Substitutions in a nanobody modelled against KstR2

The target was KstR2, a helix-turn-helix transcriptional repressor from Bacteroidota. Its site combined a helical surface, bearing both charged and hydrophobic side chains, with a short neighbouring loop.

Target sequence: MEFNDKQIDILLAAERLFATKGFDGTSVRDIANEANVNVAMINYYFGSKDKLLDTFFEWRVPDFMINVDELDLVGSAVNKIDVMVDRYVKSMNSHRKLYRVIAIESTLKQRMLISDAFKRLKMHNLEVIASIINTGIAEGVFKSGHDPVLIHSMMMGTFMNFQMNQVFLQDQLGIADDDGYGRYIETTLTEFIQKTIKALLTYEK

Starting nanobody (VHH) sequence: QLQLVESGGGLVQAGGSMRLSCAASRNVINIVVGWHRQAPGKQRELVAKIYLELALEADSVKGRFTISRDNTKNTVYLQMNSLKVEDTAVYYCAARDWTTGKEYWGQGTQVTVSS

Folding the sequences together gives this model.
């Protein structure tokens, strides 16, 4: 789906406001003011606030899908885990404001759960995770029986905790500023998640 | 280990409706179940799949076909509405256990849509 420069400006403005005020706390007039357009232009391009939110998710969701073509270039299942986690965390970390909105909508309204865009995202990412695990089973390096839903939930839950509790965690970890916090997520936290998943998949009872 | 039996196919006029059933020999709640179809001279294509509450239909049938399941009967359904002649195909139920990677296929059921 392609959008002109005005539609993109409106979608970016909506994203900023949704991330700070939530969907129900953001009016079409708020979005118009933020995007420096009139309300009529938003209604012309998108129809309603609910349709704007649907369009927003269709526009953003592809950014969070695990890239299968990139993974196909990586030879071993162990290395595919490393690449998948690295890219997934980087994608989430580059859209931190959106992930805060997702947390709010998941908890309070469940609107995200019924969106076709998010159903496609969840199914795709779970299928990719399952494929990597099955590749490792075929290679003889991973044990069978692990649920990709739990692996995905652990990654997402860890990331969301770091987003929702940044002030506390940044202080506890001794990280000086927001840029350092982001680097910590993309390096140290990523390595921890990679290690944890690989340890689980190779665990001998 | 898992057996899948399709039913509900047959002849239907264009614009009509039909529901396919896929009866599984055991519980499939934690298994991906999907419907595939193969038209004469064409490659088999995914029509819809379901895992837990995540149900997805292919773009070619979106809005007309709906996948659902009844876990108490170990059965997955494909509701097909507004049928078109191009929907004519053999429809297969398939399952993939993500925890083992094993795949299971039914024998297929013919759907014929007449103009």
């Amino acid at each position: 789906m392609e959008f002109n420069d005005k539609q993109i400006d409106i979608l970016l403005a909506a994203e900023r406001l949704f991330a700070t005020k939530g969907f129900d706390g953001t009016s079409v007039r708020d979005i118009a003011n933020e995007a420096n357009v009139n309300v009529a232009m938003i209604n012309y391009y998108f129809g309603s606030k609910d349709k704007l939110l649907d369009t927003f998710f269709e526009w953003r969701v592809p950014d969070f899908m695990i890239n299968v073509d990139e993974l196909d270039l990586v030879g071993s299942a162990v290395n595919k885990i490393d690449v998948m986690v690295d890219r997934y965390v980087k994608s989430m970390n580059s859209h931190r404001k959106l992930y805060r909105v997702i947390a709010i909508e998941s908890t309070l309204k469940q609107r995200m759960l019924i969106s076709d865009a998010f159903k496609r995202l969840k199914m795709h990412n779970l299928e990719v995770i399952a494929s990597i695990i099955n590749t490792g089973i075929a290679e003889g390096v991973f044990k069978s029986g692990h649920d990709p839903v739990l692996i995905h939930s652990m990654m997402m839950g860890t990331f969301m905790n770091f987003q929702m509790n940044q002030v506390f965690l940044q202080d506890q970890l001794g990280i000086a500023d927001d840029d350092g916090y982001g680097r910590y997520i993309e390096t140290t936290l990523t390595e921890f998640i990679q290690k944890t998943i690989k340890a689980l998949l190779t665990y001998e009872k | 280990q898992l057996q899948l039996v399709e039913s509900g196919g047959g002849l239907v006029q264009a614009g009509g409706s039909m529901r396919l059933s896929c009866a599984a020999s055991r519980n499939v709640i934690n298994i991906v179940v999907g419907w595939h179809r193969q038209a004469p001279g064409k490659q088999r294509e995914l029509v819809a799949k379901i895992y837990l509450e995540l149900a997805l239909e292919a773009d070619s049938v979106k809005g007309r076909f709906t996948i659902s399941r009844d876990n108490t009967k170990n059965t997955v359904y494909l509701q097909m509405n507004s049928l078109k002649v191009e929907d004519t195909a053999v429809y297969y139920c398939a399952a993939r256990d993500w925890t083992t990677g094993k795949e299971y296929w039914g024998q297929g059921t013919q759907v014929t849509v007449s103009s």

All structures and effects on binding were computed estimates, and none was measured. Residues are numbered sequentially along each chain, without an antibody numbering scheme.

In the starting model, the binder's CDR2 laid Tyr51 against target Met123 and Val149, Leu54 against Lys122, and Leu56 across Lys119, Arg120 and Met123. Binder Lys49 and framework Lys62 formed salt bridges with target Glu127 and Asp116, respectively. From CDR3, Trp98 covered a helical patch and Thr99 met the target's loop. Each step was made from, and compared with, the best design so far, called the reference.

1. The bottom line on Y51L with W98N was far poorer predicted binding. Tyr51 had rested on target Met123 and Val149, and Trp98 on Met123, Leu126, Glu127, Ala130 and Pro148. The variant could not be placed reliably on the target. Removing these aromatic rings probably sacrificed hydrophobic contact, although the pairing concealed the share of each substitution.

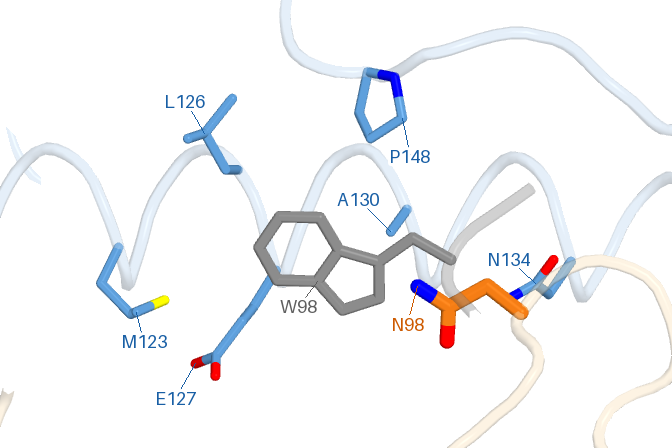
W98N is overlaid on the earlier pose near target Met123, Leu126 and Pro148, with the old side chain gray, the new one orange and target residues blue. These views use one predicted model apiece and draw its polar contacts as dashes; the description keeps to bonds found in a majority of the models.

2. Variant L54R had a much lower predicted affinity than the reference. The CDR2 leucine had leaned on target Lys122, and with arginine the model settled on no dependable arrangement. A lysine's hydrocarbon stem can accommodate leucine, whereas its positive tip may have repelled arginine.

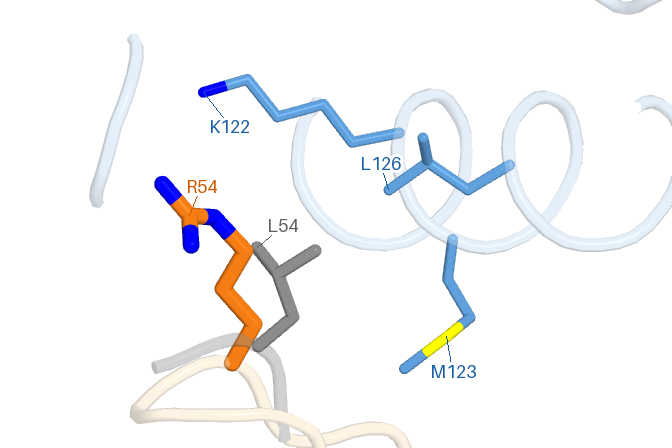
L54R is overlaid on the earlier pose beside target Lys122, Met123 and Leu126.

3. L54W and L56K in the binder, when compared with the reference, produced far looser predicted binding. These CDR2 leucines had covered target Lys119, Arg120, Lys122 and Met123, and no trustworthy pose emerged without them. Tryptophan may have been too bulky, or lysine unwelcome on so basic a surface. The starting design remained the reference.

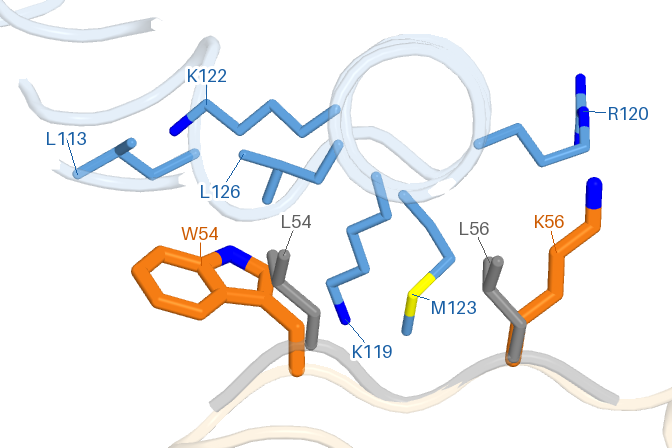
L54W and L56K are overlaid on the earlier pose near target Lys119, Arg120, Lys122 and Met123.

4. For Y51W, the prediction came down to much poorer binding. The tyrosine had fitted against target Met123 and Val149, but the tryptophan variant's position on the target was uncertain. Aromatic character alone was evidently insufficient, perhaps because the larger ring did not fit this space.

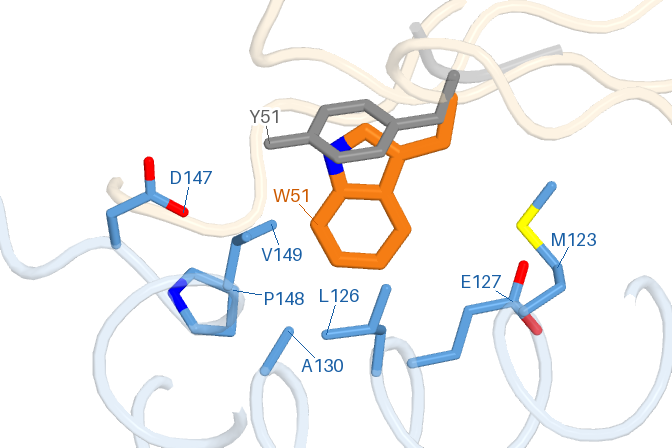
Y51W is shown among target Met123, Leu126, Asp147 and Val149.

5. Variant L56V showed a computed affinity similar to that of the reference. Valine retained contact with target Arg120 and Met123 but no longer reached Lys119. A smaller aliphatic side chain therefore seemed adequate here. Since it offered no clear advantage, Leu56 was kept.

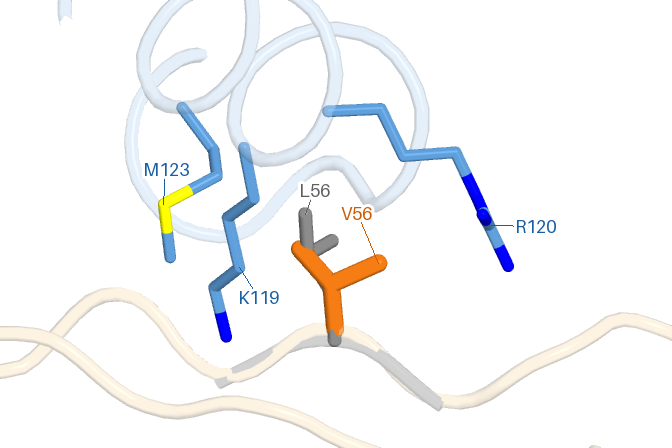
L56V is shown beside target Lys119, Arg120 and Met123.

6. L52Y, set against the reference, produced far tighter predicted binding. Leu52 in CDR2 had made no lasting contact, whereas tyrosine lay against target Asp147 and Val149 and hydrogen-bonded to Asp147. Nearby, binder Tyr51 gained contact with target Leu126 and binder Leu54 with Met123, while Trp98 lost its contact with that methionine. A ring tipped with a hydroxyl probably suited a spot where a carboxylate adjoined a hydrophobic side chain. This variant became the reference.

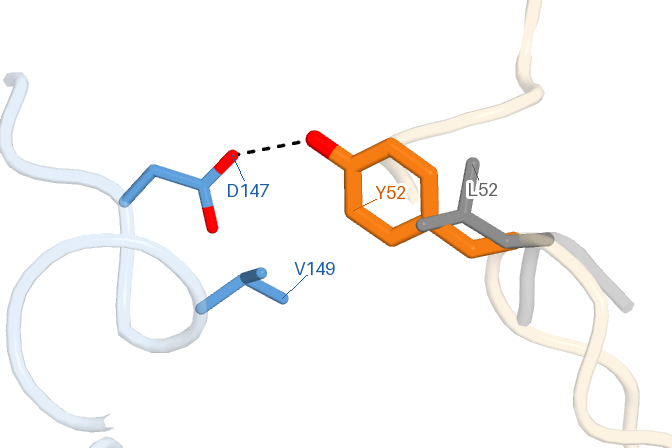
L52Y is shown beside target Asp147 and Val149.

7. The net result of Y51F with T99S was far poorer modelled binding. Phenylalanine still touched target Met123, Leu126 and Val149, but lacked the hydrogen bond that Tyr51 made to Asp147 in the reference. Binder Tyr52 also lost its bond to that aspartate. Ser99 preserved the backbone hydrogen bond to target Gly145 but gave up contact with His146. The missing bonds to Asp147 offered a plausible explanation, although neither substitution was tested alone.

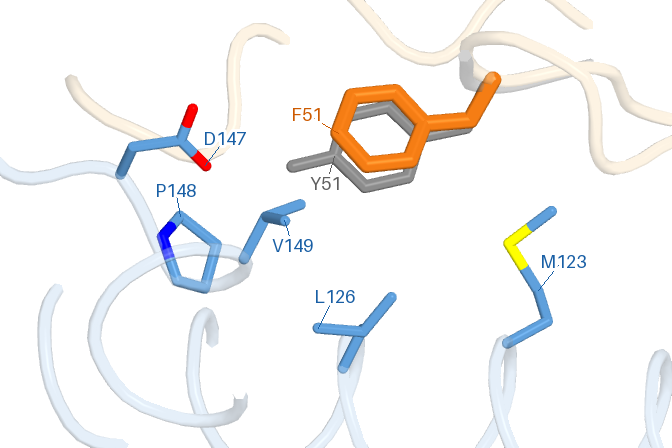
Y51F is shown among target Met123, Leu126, Asp147 and Val149.

8. For variant T99N, predicted affinity was far lower than for the reference. Thr99 in CDR3 had sat against target Gly145 and His146, bonding backbone to backbone with the glycine. The asparagine variant yielded no reliable complex. Because asparagine has the same backbone groups, the contacts did not explain so large a loss.

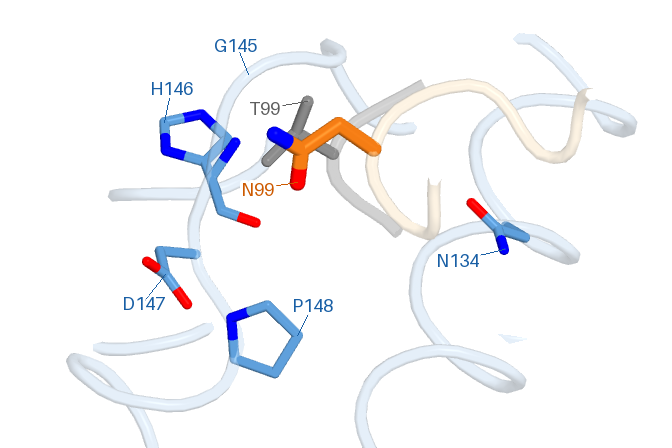
T99N is shown near target Gly145, His146 and Asp147.

9. R96N in the binder produced tighter predicted binding than the reference showed. Arg96 in CDR3 had only grazed target Asn134, and asparagine made no persistent contact, so no new interaction accounted for the gain. Removing a long, charged side chain may have helped indirectly. R96N was carried forward alongside L52Y.

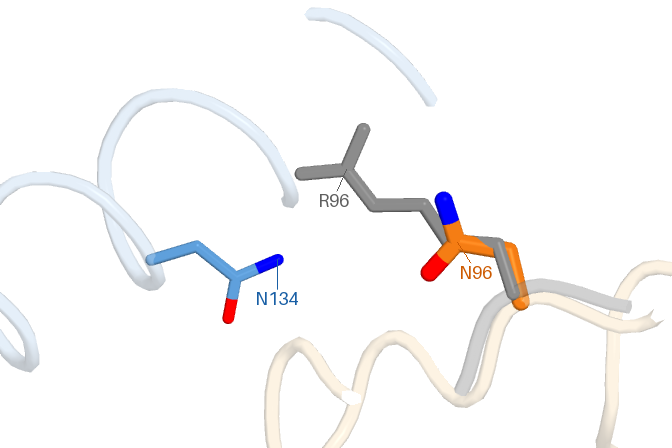
R96N is shown with target Asn134.

10. The bottom line on W98L was poorer predicted binding. Leucine kept the contacts with target Ala130 and Pro148 and added a backbone hydrogen bond to Asn134, but it fell short of Leu126 and Glu127. The broad indole ring apparently supplied coverage that the new bond could not replace, and Trp98 stayed.

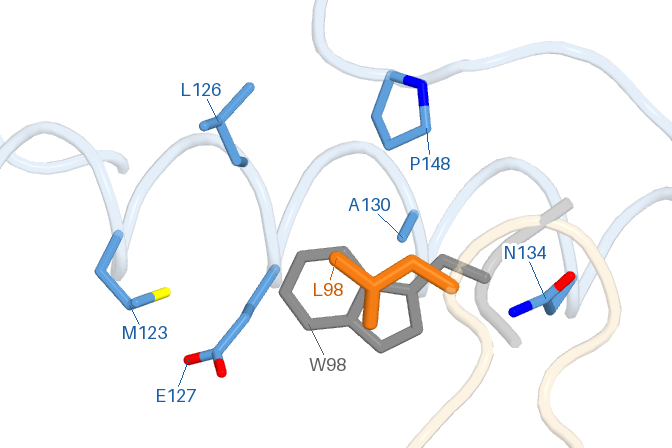
W98L is shown among target Leu126, Glu127, Ala130, Asn134 and Pro148.

11. Variant L56Y had a lower computed affinity than the reference. Leucine had spanned target Lys119, Arg120 and Met123, whereas tyrosine found no stable partner. The salt bridge from binder Lys62 to target Asp116 also disappeared. Given that valine had been tolerated, this position seemed to prefer a compact aliphatic group to a large ring.

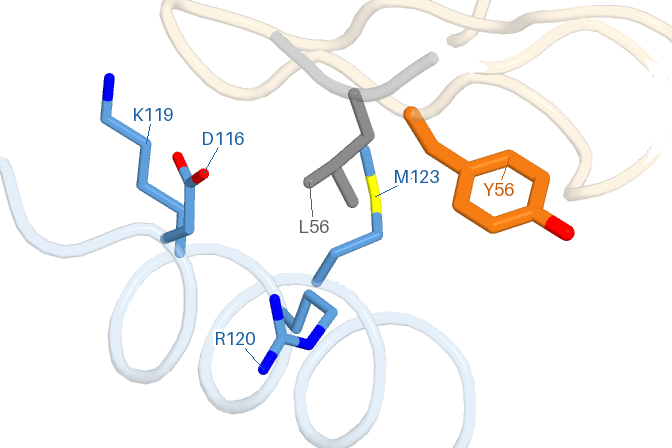
L56Y is shown near target Asp116, Lys119, Arg120 and Met123.

12. V32L and E53Q, when compared with the reference, produced tighter modelled binding. In CDR1, Leu32 reached target Met123, where the shorter valine had made no regular contact. Position 53 in CDR2 had no steady partner before or after, and binder Thr99 lost contact with target His146. Added packing on the methionine was a likely contributor, but removal of a negative charge could also have mattered. Both substitutions entered the reference.

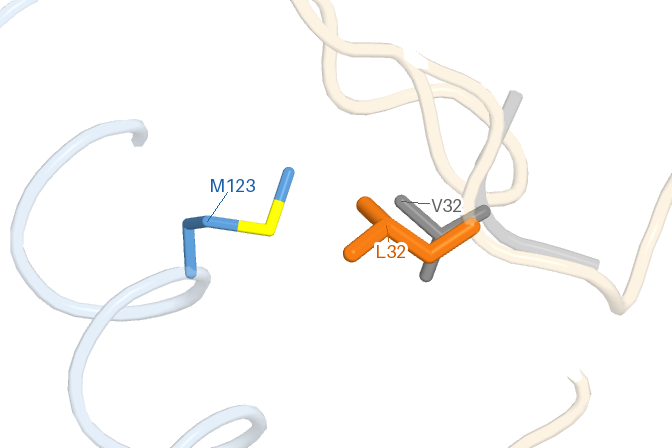
V32L is shown beside target Met123.

13. For T99R, the prediction was that binding was essentially unaffected. Arginine maintained the backbone hydrogen bond and packing with target Gly145, and extended to His146 and Asp147. The extra contact brought no evident benefit, possibly because ordering a flexible side chain carries a cost. Thr99 was retained.

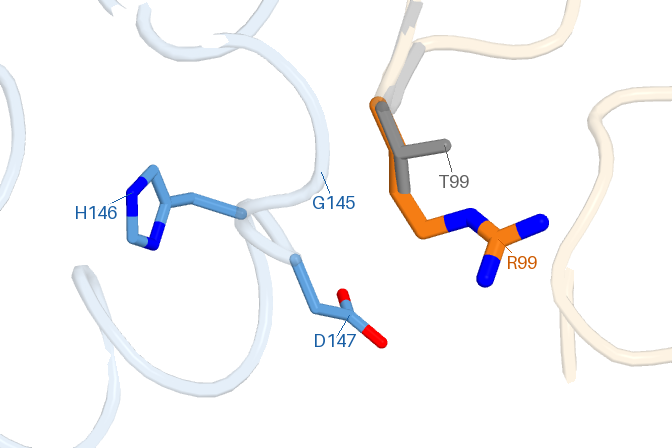
T99R is shown along target Gly145, His146 and Asp147.

14. The variant bearing Y52N and L56P fell far below the reference in predicted affinity. Asn52 lost the tyrosine's contacts with target Asp147 and Val149, while Pro56 still touched Lys119, Arg120 and Met123. Binder Tyr51 parted from target Leu126, and binder Lys62 from Asp116. Binder Glu57 gained a backbone hydrogen bond to Asp116, but this brought like charges together. Loss of the ring, distortion of CDR2 by proline, or both could have been responsible.

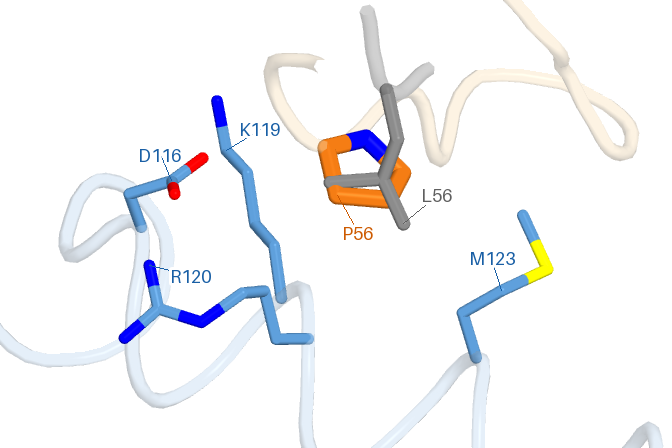
L56P is shown near target Asp116, Lys119, Arg120 and Met123.

15. K49R and T99Y in the binder produced looser predicted binding relative to the reference. Arg49 kept the contact with target Met123 and the salt bridge to Glu127, now also lying against that glutamate. Tyr99 kept the bond to target Gly145 and touched His146. Binder Tyr52, however, no longer nestled against target Asp147. The larger residues may have shifted the fit, but the loss could not be assigned to either.

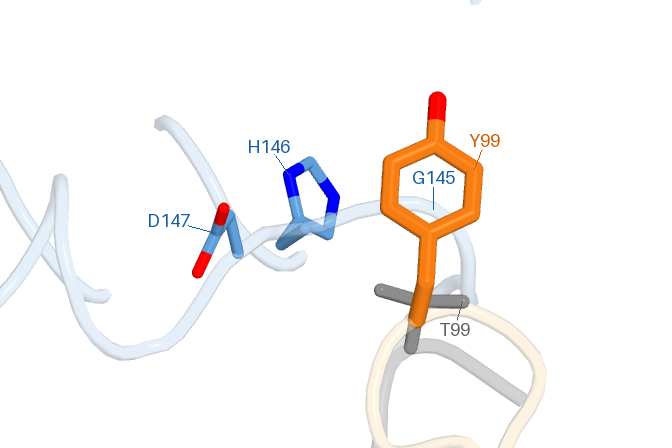
T99Y is shown along target Gly145, His146 and Asp147.

16. The net result of L54F with T100L was much poorer computed binding. Phe54 met target Lys119, Lys122 and Met123, just as leucine had. In CDR3, Thr100 had brushed target Asn134, Ile137 and Ser144, and Leu100 brushed only the serine. These small differences left the size and source of the loss unexplained.

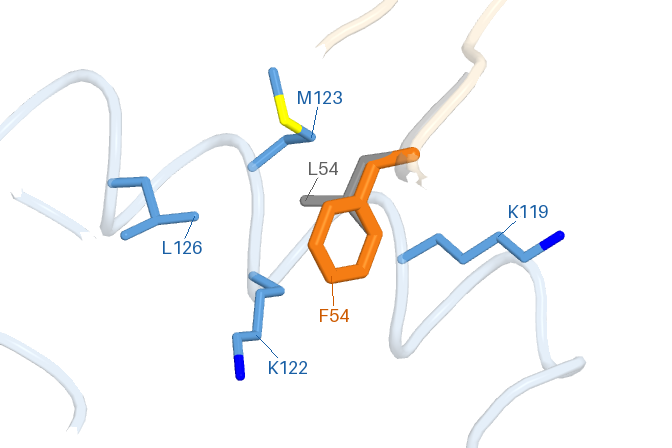
L54F is shown among target Lys119, Lys122, Met123 and Leu126.

17. Variant K49V had a far lower expected affinity than the reference. Lys49 in CDR2 had rested on target Met123 and paired its charge with Glu127. Valine, short and neutral, formed no salt bridge and scarcely reached the methionine. The position probably needed both length and positive charge.

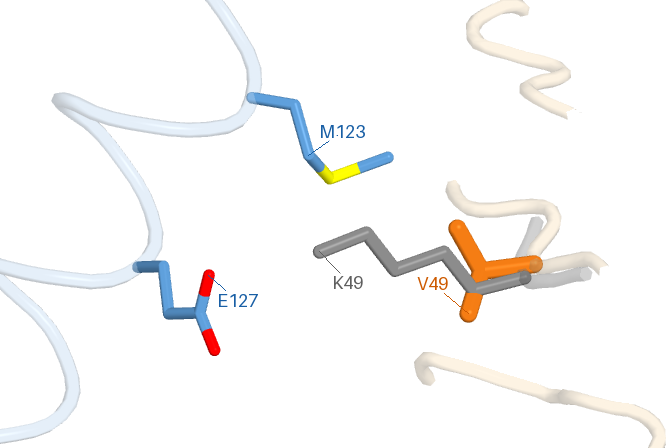
K49V is shown beside target Met123 and Glu127.

18. Y52L, when compared with the reference, produced looser predicted binding. The restored leucine made only glancing contact with target Val149 and none with Asp147, and binder Tyr51 lost its own hydrogen bond to that aspartate. This agreed with step 6 and suggested that the adjacent tyrosines supported each other. Tyr52 was kept.

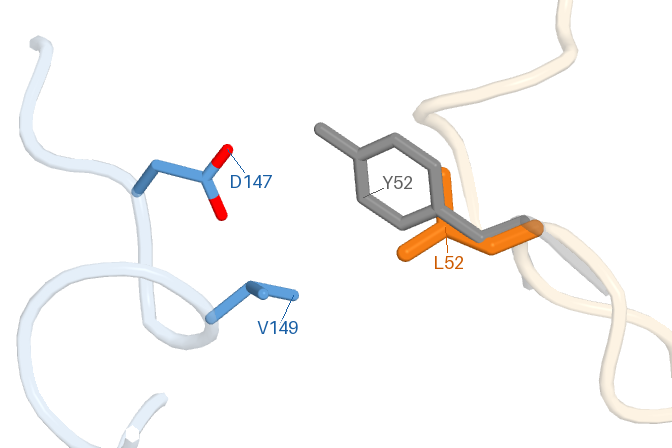
Y52L is shown beside target Asp147 and Val149.

The best design overall was the reference established in step 12, carrying V32L, L52Y, E53Q and R96N. It was predicted to bind far better than the starting nanobody, and its interface was modelled with confidence.

Final sequence: QLQLVESGGGLVQAGGSMRLSCAASRNVINILVGWHRQAPGKQRELVAKIYYQLALEADSVKGRFTISRDNTKNTVYLQMNSLKVEDTAVYYCAANDWTTGKEYWGQGTQVTVSS

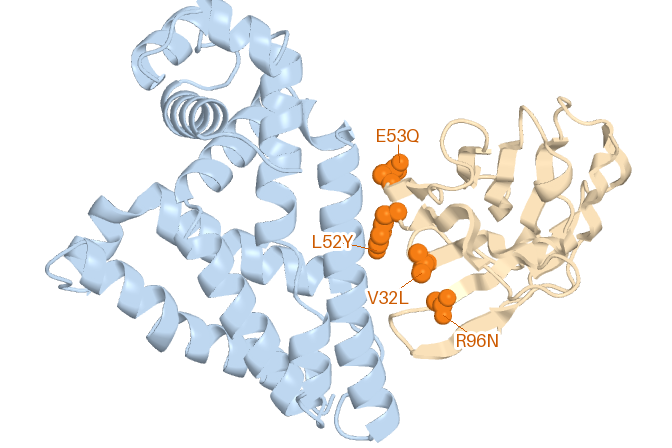
The whole final complex is shown with the target pale blue, the binder pale orange and the side chains that differ from the start as orange spheres.

Taken together, the predictions favored a binder that surrounded target Met123 with Leu32, Lys49, Tyr51, Leu54 and Leu56. They favored tyrosines at binder positions 51 and 52, packed against target Val149 and hydrogen-bonded to Asp147, and a broad tryptophan at 98 over target Leu126, Glu127, Ala130 and Pro148. Binder Lys49 supplied a long, positive partner for target Glu127, while Lys62 paired with target Asp116 but was never varied. Binder position 99 held target Gly145 through its backbone and accepted threonine or arginine, and position 56 accepted leucine or valine.

The single substitutions that the predictions disfavored were valine at 49, tryptophan at 51, leucine at 52 or 98, arginine at 54 beside the target's lysines, tyrosine at 56 and asparagine at 99. Aromatic residues at 54 and lysine or proline at 56 fared badly in pairs and were never tried alone, so the case for avoiding them was less certain.